# Designing a minibinder for a Phocaeicola DUF4373 protein

The target was a DUF4373 domain-containing protein from Phocaeicola.

Target sequence: MNTKSSKIHHKSYDVSTSQFSEIKVRKLTRLCGFSGYSIYRYLVNETFCKGAFLLLWNKKTAQDVAAYWNATPDEITKIVNGCIQVGLFNDELYQNHGVLTSADIQQDYIRCFGMAAIPKEFELLSS

Starting binder: SLLDALKNYSDLGSFVRIQIDRGLIRTEEEQEELERIIKKAQKKGKSSTQILLIIIAYVEEIND

Folding the sequences together gives this model.
Amino acid sequence: MNTKSSKIHHKSYDVSTSQFSEIKVRKLTRLCGFSGYSIYRYLVNETFCKGAFLLLWNKKTAQDVAAYWNATPDEITKIVNGCIQVGLFNDELYQNHGVLTSADIQQDYIRCFGMAAIPKEFELLSS
Amino acid sequence: SLLDALKNYSDLGSFVRIQIDRGLIRTEEEQEELERIIKKAQKKGKSSTQILLIIIAYVEEIND
Repeated sequence: MNTKSSKIHHKSYDVSTSQFSEIKVRKLTRLCGFSGYSIYRYLVNETFCKGAFLLLWNKKTAQDVAAYWNATPDEITKIVNGCIQVGLFNDELYQNHGVLTSADIQQDYIRCFGMAAIPKEFELLSS
Repeated sequence: SLLDALKNYSDLGSFVRIQIDRGLIRTEEEQEELERIIKKAQKKGKSSTQILLIIIAYVEEIND
């Protein structure tokens, strides 16, 4: 019998109490309305829940997110594009590899999981 | 072994070790399957970037 503990599937990470006053978050709210940050936070949570520092982004992922939020894939895609536009997700890595990540996400990943350098090809954490 | 297949990709080996330590890759069967997938990708000439994305996709699949 192999039980699935919260350590395996349900990790947690810290968020700043100042998150809603951050410039990028305020810009997202102006661009996408009140739902923008909810989707952003959900996507970051899904990334870490799956054990990674980046989220593979494709049509299936957009459909899954839309189903959870009772929205359309087009609505979700527009919000993700908004996140990229304001810099909450790195545009170059999205365009080149179809992945969602950022320096902030990678920093939080290192902090949450306690170590691991981000693989060089994806690293956004400069000195 | 899985980590031996990645010994020339220290960043990827470190990432895989985290997945094992956190319980996201749990069984010997899962490790053997991932090792086979990585070796096939290496034989096909996939880059370390492509192999990382394959690893991430595999971990996602087995934990969904």

All structures and effects described here were computed from models of the interface, not measured.

## The loop after binder helix 2

The first candidate put leucine in place of the binder's Arg22, glutamine in place of Leu24 and valine in place of Ala57, and the modelled interface deteriorated. Position 22, on helix 2, exchanged the target's Phe113 for His9, while the other two stayed peripheral. Several hydrophobic contacts elsewhere disappeared, including binder Phe15 against target Phe53.

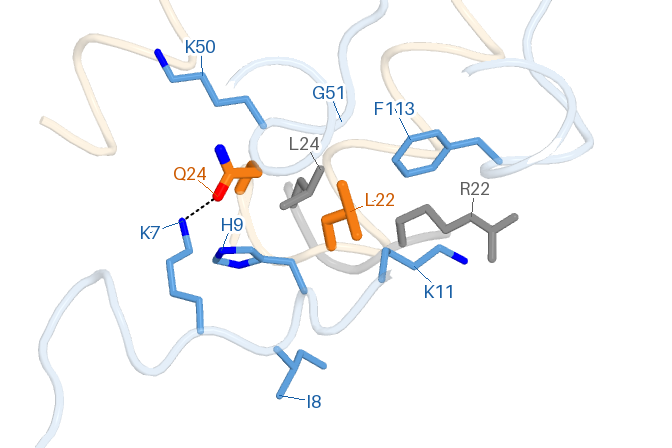
Leucine at 22 and glutamine at 24 near target His9, Lys50 and Phe113, with old side chains gray, new ones orange and target residues blue. Throughout, dashed lines are the polar contacts of just the one model drawn; the text follows the consensus of the predictions, so the two can differ.

Tryptophan in place of Leu24, with tyrosine in place of both Arg26 and Ala57, brought a large predicted loss. The original residues had only grazed the target, and the aromatic version could not be placed reliably, leaving no contacts to interpret.

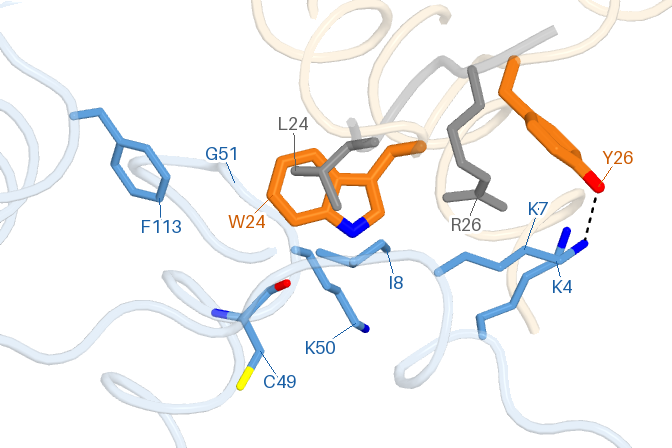
Tryptophan at 24 and tyrosine at 26, with target Ile8, Cys49 and Lys50.

With glutamine in place of Leu24 alone, predicted binding was sharply reduced. Leucine had brushed target Ile8 and Gly51, which glutamine did not, and binder Leu53 and Ile56 lost target Leu54 and Ala52, respectively. The leucine may help seat the binder, though such light contacts hardly explain the size of the effect.

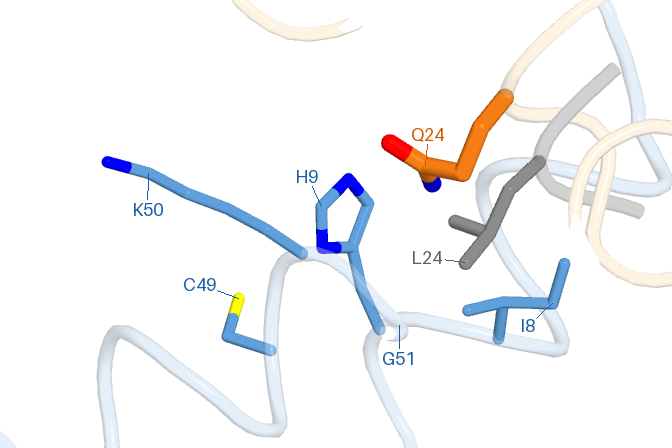
Glutamine at 24 near target Ile8, Cys49 and Lys50.

## Binder helices 4 and 2

Alanine in place of Thr49, on helix 4, was predicted to be advantageous, and this candidate became the incumbent. Alanine kept threonine's contacts with target Glu121 and Phe122, and binder Leu53 reached target Val99. Removing the branched, polar side chain probably let the helix settle more comfortably.

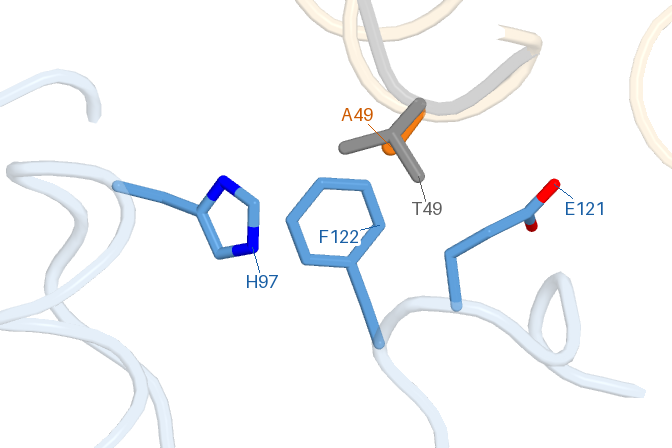
Alanine at 49 beside target Glu121 and Phe122.

Alanine in place of Phe15, on helix 2, gave a steep predicted loss. The ring had lain against target Ala52, Phe53 and Met115, whereas alanine only skimmed Tyr109. A methyl group presumably could not cover this hydrophobic patch.

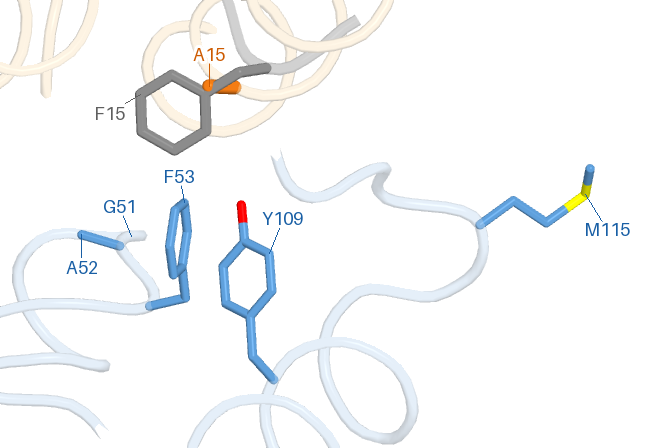
Alanine at 15 with target Ala52, Phe53, Tyr109 and Met115.

The next candidate, with lysine in place of Arg22, glutamate in place of Ser48 and tyrosine in place of Leu52, was predicted to bind much more weakly. Lysine lacked the incumbent arginine's hydrogen bonds to target His9 and Phe48, and glutamate lost serine's bond to target Glu121, whose charge it might repel. Tyrosine added target Leu54 to leucine's partners, but binder Phe15 slipped off target Phe53 and Met115.

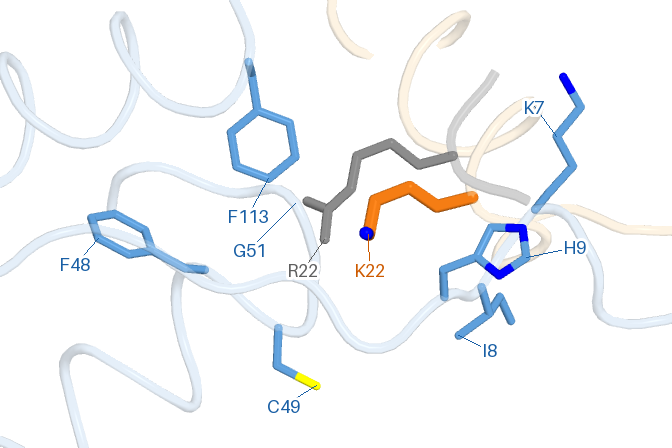
Lysine at 22 near target His9, Phe48, Cys49 and Phe113.

Threonine in place of Ser14 reduced predicted binding. Serine had no consistent partner and threonine reached target Met115, so the contacts did not explain the loss. Threonine's β-branching may have suited helix 2 less well.

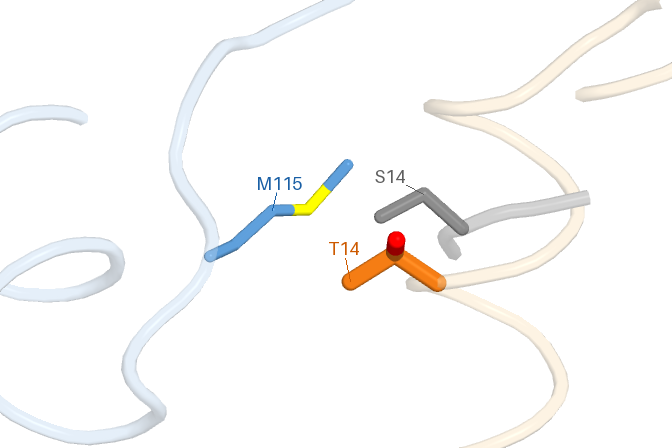
Threonine at 14 beside target Met115.

The modelled interface also deteriorated with methionine in place of Leu12, valine in place of Phe15 and lysine in place of Leu24. Methionine gave up a faint contact with target Pro119, and lysine merely grazed Cys49. Valine met Pro119 but left the ring's hydrophobic patch, a plausible cost given the alanine result.

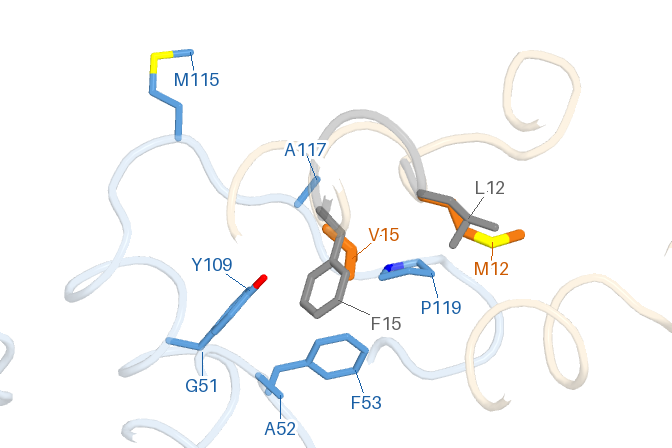
Valine at 15 and methionine at 12, with target Ala52, Phe53 and Pro119.

Glutamine in place of Phe15, leucine in place of Ala49 and alanine in place of Asp64 were together predicted to be very damaging. No trustworthy binding arrangement emerged. Losing the ring or crowding position 49 could each have contributed.

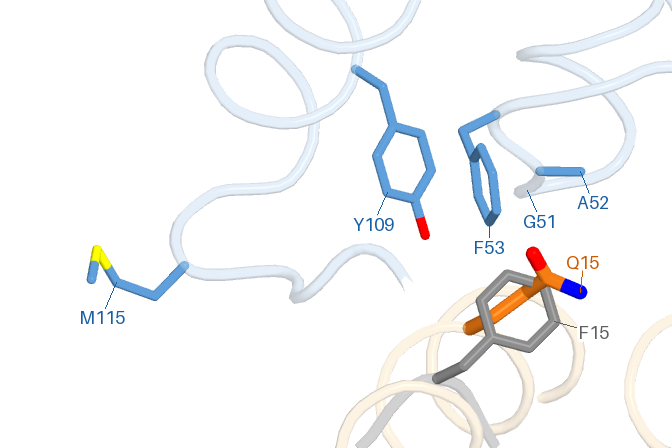
Glutamine at 15 with target Ala52, Phe53 and Met115.

A large predicted loss followed from phenylalanine in place of Leu24, aspartate in place of Ser48 and leucine in place of Ile56. The new ring rested against target His9, Lys50 and Gly51. However, aspartate lost the hydrogen bond to target Glu121, as glutamate had, and leucine kept target Leu54 and Leu56 but not Ala52.

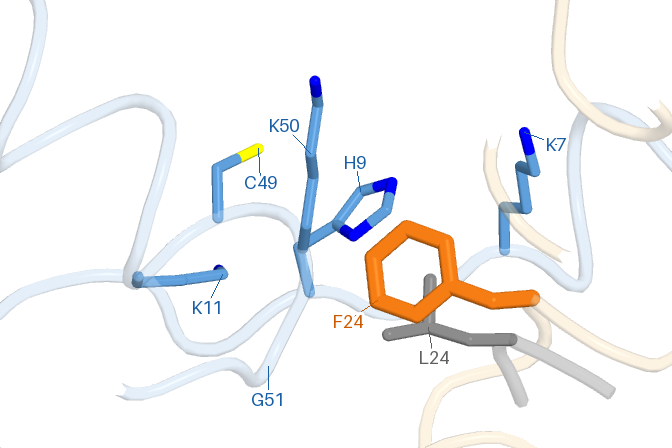
Phenylalanine at 24 near target His9, Lys50 and Gly51.

## Helix 2 and the target's N-terminal segment

With tyrosine in place of Asp11, asparagine in place of Arg22 and leucine in place of Ile56, the binder was predicted to bind far more weakly. Aspartate had touched only target Pro119, while tyrosine spread over Phe53, Tyr109, Met115 and Ile118 too. The binder shifted, and its Phe15 lost target Phe53 and Met115, suggesting that the two rings competed. Asparagine also lacked arginine's hydrogen bonds, and leucine again missed target Ala52.

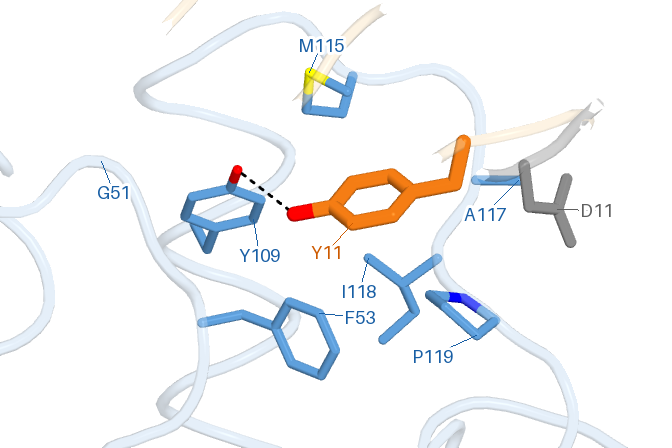
Tyrosine at 11 among target Phe53, Tyr109, Met115 and Pro119.

Glutamate in place of each of Asp11, Arg22 and Asp64 produced a predicted gain, and all three joined Ala49 in the new incumbent. Binder Glu11 added target Ala117 to its Pro119 contact. Glu22 retained target Phe113, touched Ile8, hydrogen-bonded to His10 and formed a salt bridge with Lys11. Glu64 paired with target Lys60 and made a backbone hydrogen bond to Lys4, while binder Leu24 and Asn63 engaged target Ser6. Acidic side chains plausibly suited this lysine-rich region, though no single mutation could be credited.

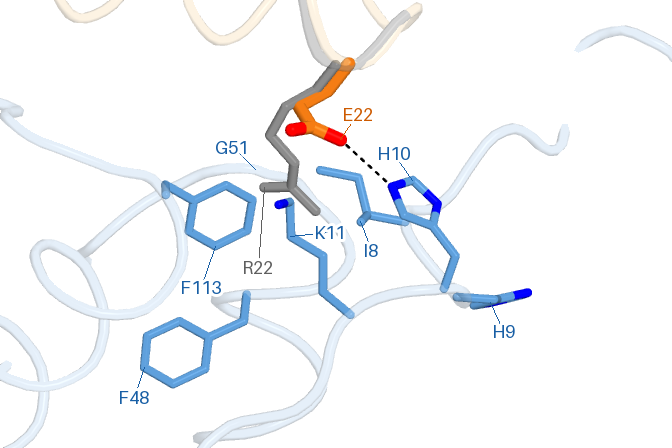
Glutamate at 22 with target Ile8, His10, Lys11 and Phe113.

Predicted binding fell heavily with histidine in place of Gln19, methionine in place of Glu22 and glutamate in place of Ile56. Histidine moved a hydrogen bond from the backbone of target Gly51 to that of Lys50. Methionine stayed against target Lys11 and Phe113 but lost the salt bridge and the His10 bond. Glutamate brought charge to a hydrophobic surface and lost target Ala52 and Leu54.

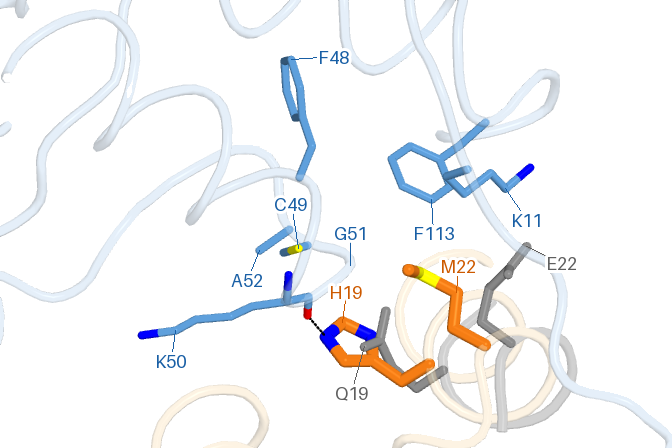
Methionine at 22 and histidine at 19, near target Lys11, Lys50 and Gly51.

Alanine in place of Phe15, now in the glutamate-bearing incumbent, again caused a large predicted loss. Contacts with target Ala52 and Phe53 vanished, as did binder Glu22's bond to target His10. The added polar interactions apparently could not substitute for the ring.

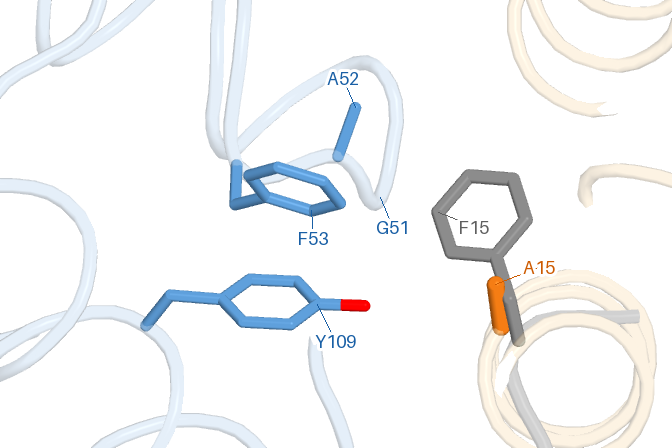
Alanine at 15 near target Ala52, Phe53 and Tyr109.

## The binder's C-terminal end

Glutamine in place of Glu60, on helix 4, left predicted binding essentially unchanged, and the incumbent stayed. The side chain still lay against target Lys50 without the salt bridge, suggesting that this ion pair contributed little.

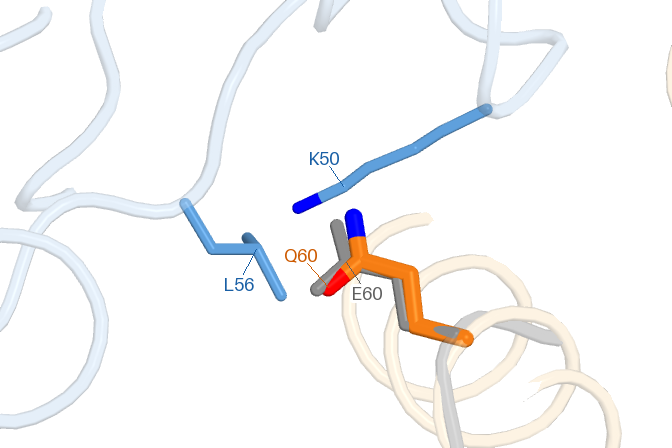
Glutamine at 60 beside target Lys50.

Arginine in place of Glu64 was predicted to be tolerated, with no gain to displace the incumbent. The backbone bond to target Lys4 and the salt bridge to target Lys60 gave way to a like-charge encounter with Lys60. A mobile chain end may have absorbed the change, and the earlier gain probably owed little to position 64.

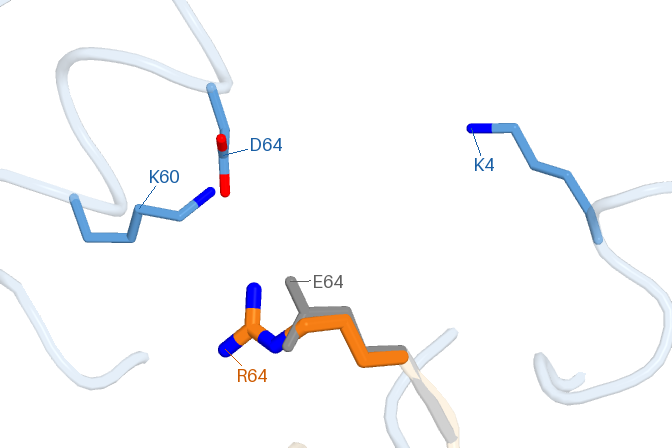
Arginine at 64 with target Lys4, Lys60 and Asp64.

## What the target wants

The best design carried Glu11, Glu22, Ala49 and Glu64. Its interface was modelled with confidence, and it was predicted to bind much more tightly than the starting binder.

Final binder: SLLDALKNYSELGSFVRIQIDEGLIRTEEEQEELERIIKKAQKKGKSSAQILLIIIAYVEEINE

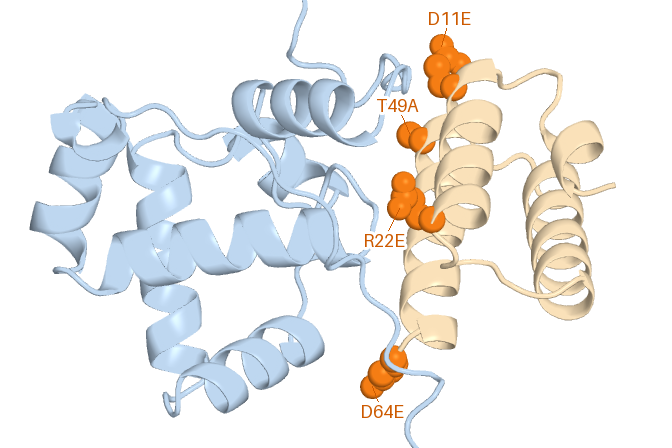
The final complex, with the target pale blue, the binder pale orange and the mutated side chains as orange spheres.

The predictions favored a hydrophobic center, with binder Phe15 against target Ala52 and Phe53, and binder Ile18 against target Tyr109 and Phe113. On helix 4, Leu52, Leu53 and Ile56 covered the surface around target Phe53, Leu54, Leu56 and Phe122. Single mutations supported a large hydrophobic ring at 15, a small residue at 49, leucine over glutamine at 24 and serine over threonine at 14.

Around that center, the favored design had Gln19 bonded to the backbone of target Gly51, Ser48 bonded to target Glu121, Glu22 facing target Lys11 and Glu11 beside target Pro119, though these were only ever varied in combination. Charge at binder positions 60 and 64 mattered little. The predictions argued most firmly against shrinking Phe15, and more tentatively against acids at 48 or 56 and aromatic bulk at 11, 24 or 52.